# Designing a nanobody against a Burkholderiales phosphatase

The target is a protein tyrosine phosphatase family protein from Burkholderiales.

Target sequence: MALLLLATAPRAQGIDAPNVVPVTELLVTSGQPTADALSRLGAAGFQAVIYLAPSTVHSAVQEEPALLAKQGIEFVQIPIPFATPSAGHFRTVTAALQRLKDKKVLVHCEVNMRASSMVFLHRVVTLKDEPASAFAFVTRVWSPRGPWRTLIEEQLRESGIRFELL

Starting nanobody, numbered sequentially along its chain: EVQLQESGGGLVQAGGSLRLSCAASGSSLDFLSMGWYRQAPGKQREVVAVITDNGNTFYVDSVKGRFTISRDNAKNTVYLQMNSLKPEDTAVYYCNVLDVDSSSDSEWGKGTLVTVSS

This is the structural model for those sequences.
């Protein structure tokens, strides 16, 4: 009864955050969780958090590293200025996700634009997942534009992956 | 750069309602995600509600079912409808943008004071 209902409750592994997207059982993307939500991540089974926004963004929870450390949750910050995402940022994100592949990971930023896009690239470029299926988890959040669209298109092209972002 | 001005605060009895406005000038709010924040005395500013550029909304648990964030792009304005107000909602309320480099794109405004009496 409850096991099939994951399809009927696409939010929310109990994370109080904007735009929560369960990608797999071990990988969730979201916007910035509240301090209270961060304090409960361990009880929800999370073992690592990858934070993709600079600490200077308006949504930042300054206590986030300390709240995660109290729970034994690994905290990895890879700050990506929203206007200047790069192949280097992607390489750093995908390397972290590879290292954490057997752990339950939350990847988040302010509203999931950075996180959904980087996880898409990880799934398609690194893991070789089918692009249209993977992109559905981005379009629930946004249609990538500007430098994010450019980065995605460049990374797909360099990897020989044919997929139109529509 | 976007310049934001909050308004609509005031003194209200518990159980009452207020509607806050966040008017933007200098740039369009199109394609921007917006947040309402509040700062109670002695506390850090914290998020209350978010509306994304595609219209998805988020509310912290303490305001779910009572507050509604909305936007009117034609008026370049974001609103926070606050119903069933409680003394714990007393704070200065601010709006700001998300998904930009916040250190360079938008400063915090003066906010609008909401005082909820018991």
């Amino acid at each position: 009864m409850a096991l099939l209902l994951l399809a009927t409750a696409p939010r929310a592994q109990g994370i109080d955050a904007p735009n929560v997207v369960p990608v797999t059982e071990l990988l969730v993307t979201s916007g910035q969780p509240t301090a209270d939500a961060l304090s409960r991540l361990g009880a929800a089974g999370f073992q690592a958090v990858i934070y993709l926004a600079p600490s200077t963004v308006h949504s930042a929870v300054q206590e986030e590293p300390a709240l995660l450390a109290k729970q034994g949750i690994e905290f990895v910050q890879i700050p990506i200025p929203f206007a200047t995402p790069s192949a280097g940022h992607f390489r750093t994100v995908t390397a972290a996700l590879q290292r954490l592949k057997d752990k339950k990971v939350l990847v988040h930023c302010e509203v999931n634009m950075r996180a959904s896009s980087m996880v898409f690239l990880h799934r398609v470029v690194t893991l070789k997942d089918e692009p249209a299926s993977a992109f559905a988890f981005v379009t629930r959040v946004w249609s990538p534009r500007g430098p994010w669209r450019t980065l995605i298109e460049e990374q797909l092209r360099e990897s020989g992956i044919r997929f139109e972002l529509l | 750069e976007v310049q934001l001005q909050e308004s609509g605060g005031g003194l209200v009895q518990a159980g009452g309602s207020l509607r806050l406005s966040c008017a933007a000038s200098g740039s369009s709010l199109d394609f921007l995600s917006m947040g309402w924040y509040r700062q109670a005395p002695g506390k850090q500013r914290e998020v209350v509600a978010v509306i994304t550029d595609n219209g998805n909304t988020f509310y912290v648990d303490s305001v779910k079912g009572r507050f509604t964030i909305s936007r009117d792009n034609a008026k370049n304005t974001v609103y926070l409808q606050m119903n069933s107000l409680k003394p714990e909602d007393t704070a200065v309320y601010y709006c700001n943008v998300l998904d930009v480099d916040s250190s360079s794109d938008s400063e915090w405004g003066k906010g609008t004071l909401v005082t909820v009496s018991s």

Every structure and binding effect described here is predicted by computation, not measured.

## The CDR1 and CDR2 loops

What does F31L+N54L do, given that the binder's Phe31 rests against the target's Arg145 and its Asn54 hydrogen-bonds to the target's Val141 backbone? Predicted affinity is higher, and this variant becomes the working design. Leu31 keeps the same contacts, while Leu54 lies against the target's Val141 and Trp142. A nonpolar side chain plausibly suits that hydrophobic patch, though the pair's effects cannot be separated.

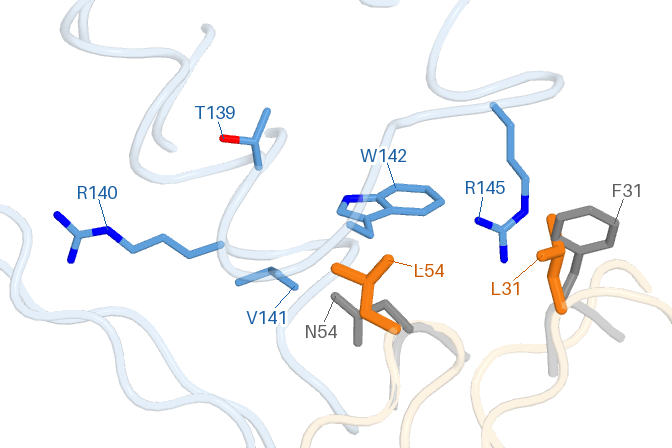
F31L and N54L near the target's Val141, Trp142 and Arg145, with old side chains gray, new ones orange and target residues blue. Each close-up shows one of several predicted models, with close polar atoms joined by dashes; the discussion ignores those that don't recur across predictions.

The binder's Phe58 covers the target's Asp16, Ala17 and Pro18, so how does F58R fare? It is predicted to be strongly deleterious, and no reliable bound structure emerges. Arginine might pair with Asp16, but a flexible, charged chain is probably a poor substitute for a flat ring over alanine and proline.

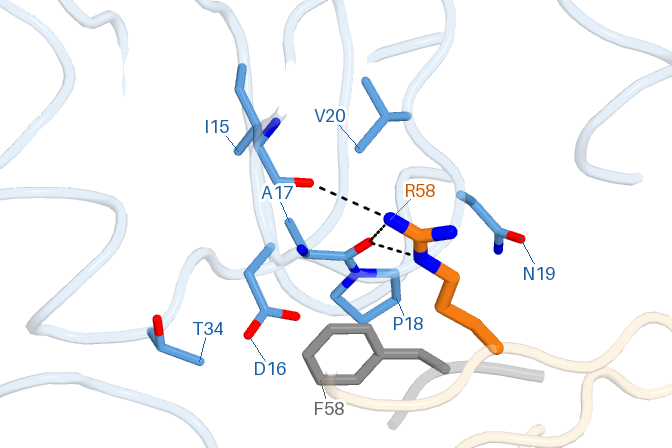
F58R beside the target's Asp16, Ala17 and Pro18.

## CDR3 and the neighboring strands

In CDR3, Asp99 touches the target's Phe82, Val111 and Met113 and forms a salt bridge with Arg114, close to the like-charged Glu110. The binder's Val100 only grazes Phe82. What follows from D99G+V100T?

The pair is predicted to boost binding and joins the working design. The Gly99 backbone hydrogen-bonds to Glu110 and Arg114, while the binder's Thr100 and Asp101 settle against Phe82. Relief of charge repulsion and a more pliable loop may together outweigh the lost salt bridge.

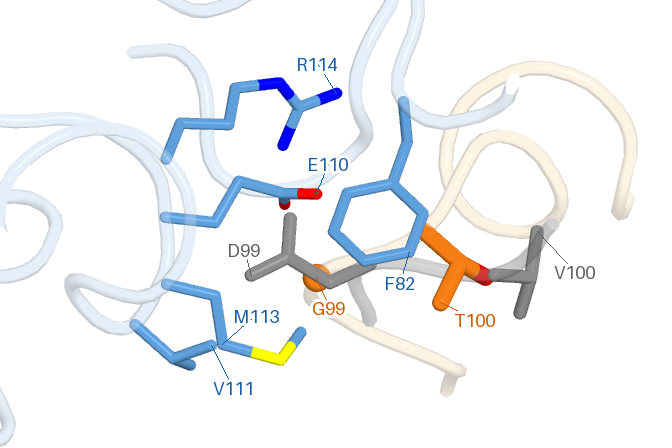
D99G and V100T among the target's Phe82, Glu110 and Arg114.

What about F58I+N96V, which replaces the ring over the target's Asp16 to Pro18 and an asparagine hydrogen-bonded to the target's His58? Predicted affinity is lower, so neither edit stays. Ile58 no longer reaches Asp16, and Val96 touches His58 without bonding to it. The binder's Ser103 also loses its hydrogen bonds to His58. Reduced coverage, lost polar contacts or both could be responsible.

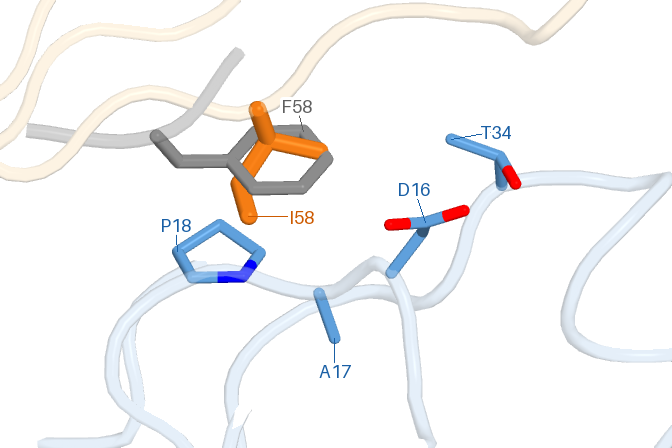
F58I near the target's Asp16, Ala17, Pro18 and Thr34.

The binder's Ser104 touches and hydrogen-bonds to the target's Thr56. How does S104D change things? This variant is predicted to bind more weakly and is dropped. Asp104 gains a salt bridge with the target's Arg114 and a hydrogen bond to the Phe82 backbone, but sits near Glu110. Meanwhile the binder's Gly99 lets go of Arg114, and its Asp101 of Phe82. The new charge seems to disrupt more than it adds.

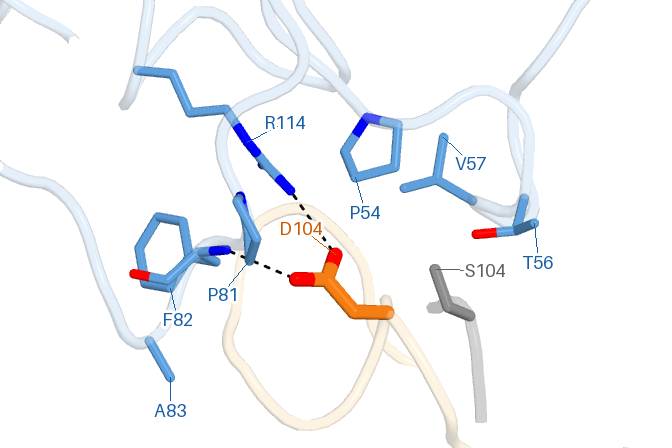
S104D with the target's Thr56, Phe82 and Arg114.

What happens with S103D+E107A? The binder's Ser103 touches the target's Val57 and hydrogen-bonds to His58 and Glu110, whereas its Glu107 has no lasting contact. The edits are predicted to diminish binding and are set aside. Neither new residue engages the target steadily, and the binder's Ser104 loses its bond to Thr56. Swapping a hydrogen-bond donor for an acid beside Glu110 is the likelier cause.

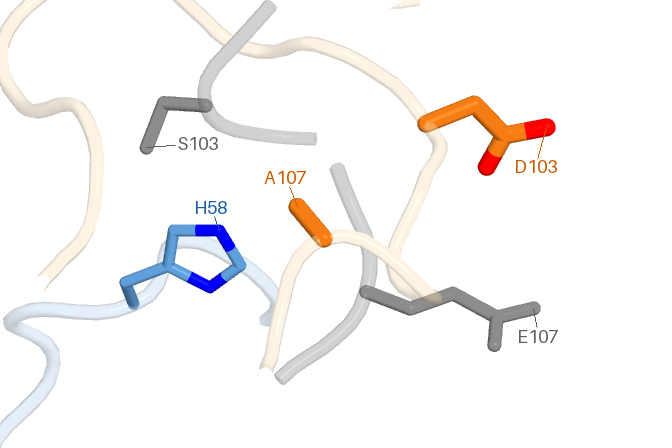
S103D and E107A with the target's His58, the old binder overlaid on the new pose.

The binder's Ser33 lies against the target's Val111, and its Asn96 bonds to His58. What is the effect of S33E+N96D? Predicted affinity is much lower, and the working design stands. Glu33 touches Val111 and Met113, and Asp96 keeps the His58 bond, but the binder's Asn56 and Gly99 lose bonds to Asn19 and Arg114. Partly burying new acids, one against hydrophobic residues, may be costly.

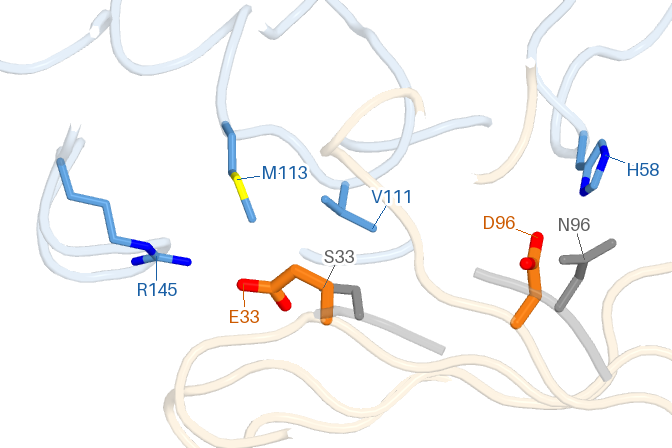
S33E and N96D near the target's His58, Val111 and Met113.

## Around the target's Arg145 and Pro18

How much does D53N matter, when the binder's Asp53 forms a salt bridge with the target's Arg145? It is predicted to be highly deleterious, leaving no dependable model of the complex, and is rejected. Asparagine has nearly the same shape but no charge, which suggests that the salt bridge is an anchor.

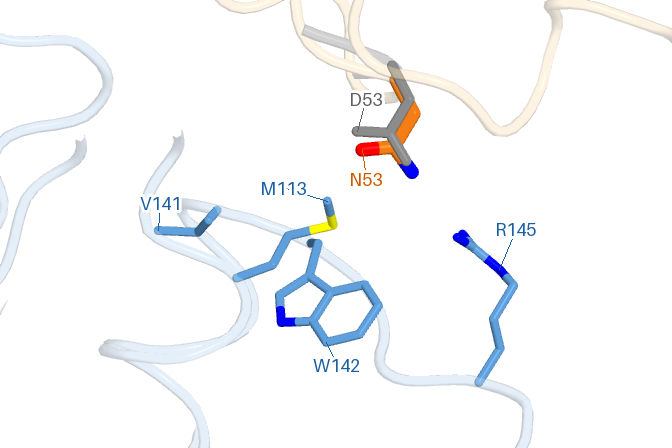
D53N beside the target's Trp142 and Arg145.

The binder's Leu31 also meets the target's Arg145, through both side chain and backbone. What does L31G do? It is predicted to be neutral, and leucine stays. Gly31 gives up the side-chain contact but keeps the backbone hydrogen bond, so the side chain apparently contributes little.

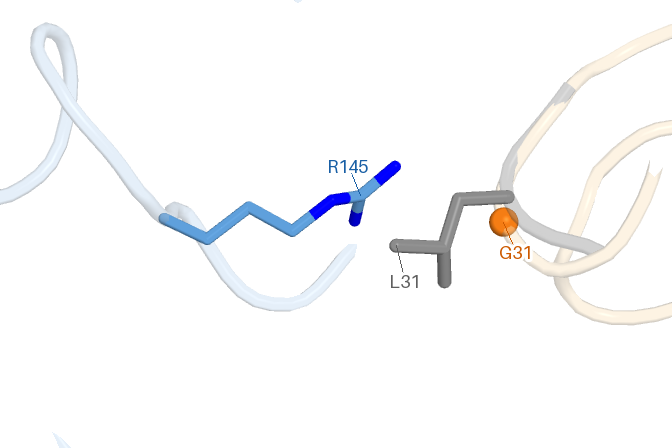
L31G next to the target's Arg145.

Both Val50 and Phe58 of the binder touch the target's Pro18, so what comes of V50H+F58W? The variant is predicted to bind far more weakly and is discarded. His50 contacts the target's Val111 instead, and Trp58 stays on Ala17 and Pro18, bonding to the Ala17 backbone. The binder shifts, and its Asn96 loses His58. Two larger side chains may be more than this space can hold.

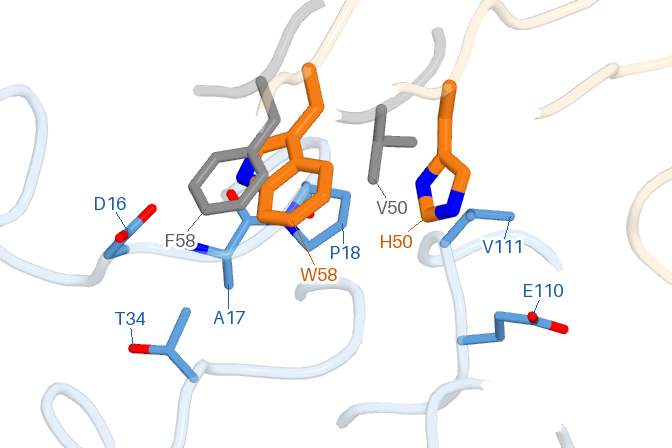
V50H and F58W with the target's Ala17, Pro18 and Val111.

## From the target's His58 across the interface

What does N96T bring, at the asparagine that touches and hydrogen-bonds to the target's His58? It is predicted to be beneficial and enters the working design. Thr96 keeps both interactions, and the binder's Tyr37, Phe58 and Leu98 gain contacts with the target's Ser59, Thr34 and Glu110, respectively. Compact and uncharged, threonine may allow closer seating while still offering the hydrogen bond that valine cannot.

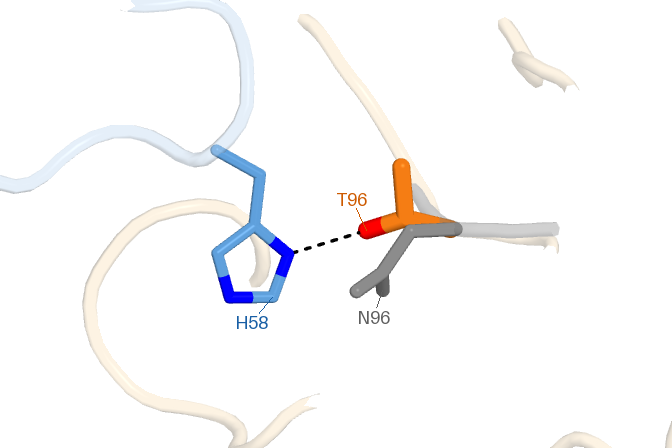
N96T beside the target's His58.

How does L31A+T96R fare, altering the binder's contacts with the target's Arg145 and His58 at once? Predicted affinity is far lower, so Leu31 and Thr96 remain. Ala31 keeps the backbone bond, but Arg96 leaves His58 for a salt bridge with the target's Glu110, and the binder moves. Since even glycine is tolerated at 31, the long arginine is the likelier cause.

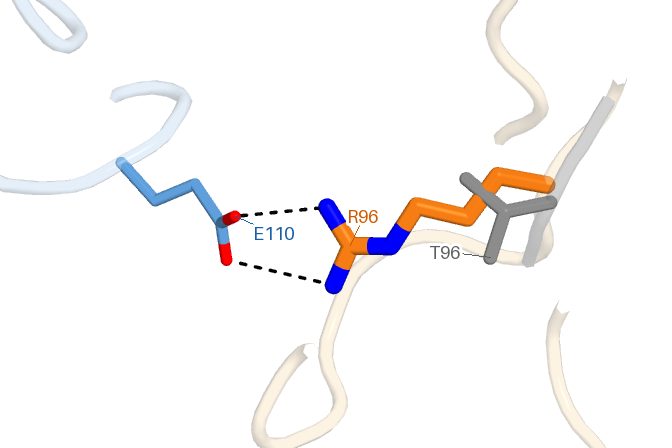
T96R with the target's Glu110, the old binder overlaid on the new pose.

The binder's Leu31 leans on the target's Arg145, and its Ser104 now touches and bonds to both Thr56 and Val57. What about L31W+S104A? Predicted affinity is essentially unchanged, and the edits are not kept. Trp31 preserves the Arg145 contacts, while Ala104 stays against Thr56 and Val57 without hydrogen bonds. Unless the edits offset each other, being small and uncharged may matter more at 104 than having a hydroxyl.

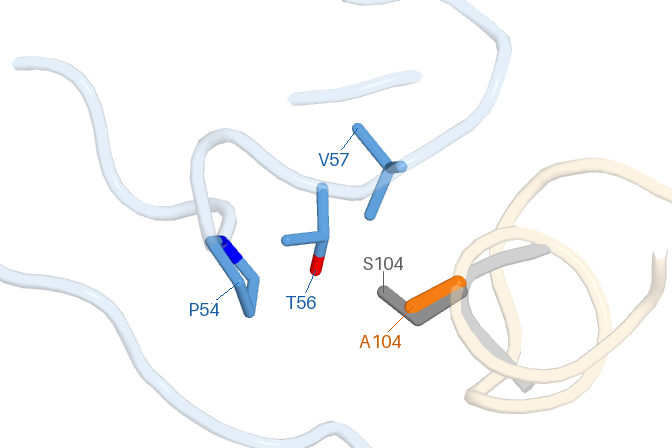
S104A near the target's Pro54, Thr56 and Val57.

What results from L31Y+F58N, which replaces the leucine on the target's Arg145 and the ring spanning Asp16 to Pro18 and Thr34? The pair is predicted to diminish binding sharply and is dropped. Tyr31 retains only the backbone bond, and Asn58 moves to the target's Asn19 as the binder repositions. Position 31 has accepted both glycine and tryptophan, so losing the Phe58 ring probably matters more.

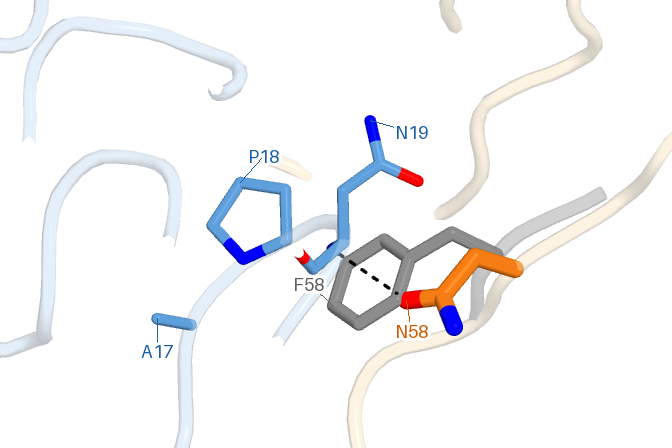
F58N near the target's Ala17, Pro18 and Asn19, the old binder overlaid on the new pose.

The binder's Leu98 nestles among the target's Ser59, Glu110 and Val111, and its Ser106 backbone bonds to His58. What does L98F+S106D do? This variant is predicted to bind much more weakly and is not adopted. Phe98 loses Ser59, Asp106 makes no stable contact, and farther away the binder's Lys64 loses its salt bridge to the target's Asp16. Added bulk or charge may unseat the binder, but the contacts do not say which.

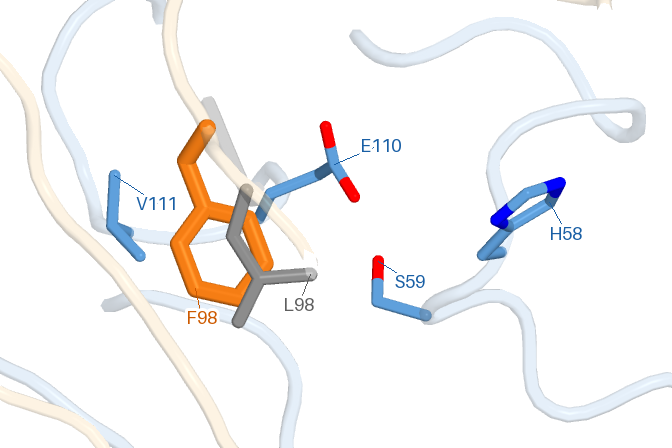
L98F among the target's His58, Ser59, Glu110 and Val111.

## The resulting interface

The best design carries F31L+N54L+N96T+D99G+V100T. Its predicted affinity is much higher than that of the starting nanobody, and its interface is modelled with confidence.

Its sequence is: EVQLQESGGGLVQAGGSLRLSCAASGSSLDLLSMGWYRQAPGKQREVVAVITDLGNTFYVDSVKGRFTISRDNAKNTVYLQMNSLKPEDTAVYYCTVLGTDSSSDSEWGKGTLVTVSS

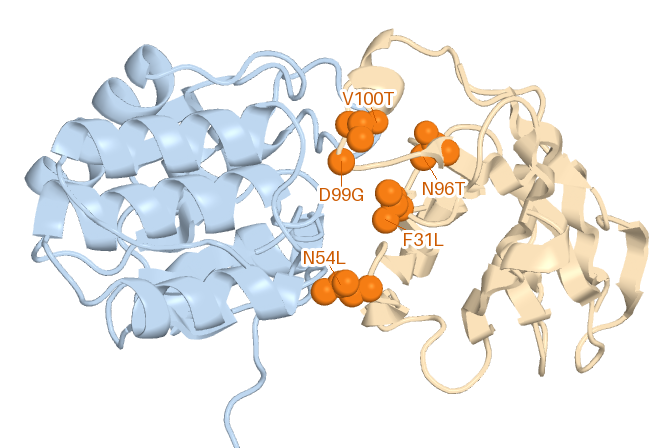
The whole final complex, with the target pale blue, the binder pale orange and side chains that differ from the start as orange spheres.

## What this target wants from a binder

The predictions favor an acid at binder position 53, facing the target's Arg145, and phenylalanine at 58, over the target's Asp16 to Pro18. Every variant that replaces either has lower predicted affinity. Leucine at 54 appears to suit the target's Val141 and Trp142, though it was introduced only in a pair. Position 31 is permissive, probably because its backbone makes the useful contact.

Around the target's His58, the predictions favor small, uncharged binder residues: threonine at 96, serine at 103, and serine or perhaps alanine at 104. They also favor glycine at 99 together with threonine at 100, with the loop's backbone meeting the target's Glu110 and Arg114 and its side chains resting on Phe82.

The predictions argue against new acids along this part of CDR3 and, less certainly, against a charge at 33 or extra bulk at 50 and 98. They also caution against trading an established fit for a new salt bridge: Asp104 and Arg96 each form one, in variants predicted to bind more weakly.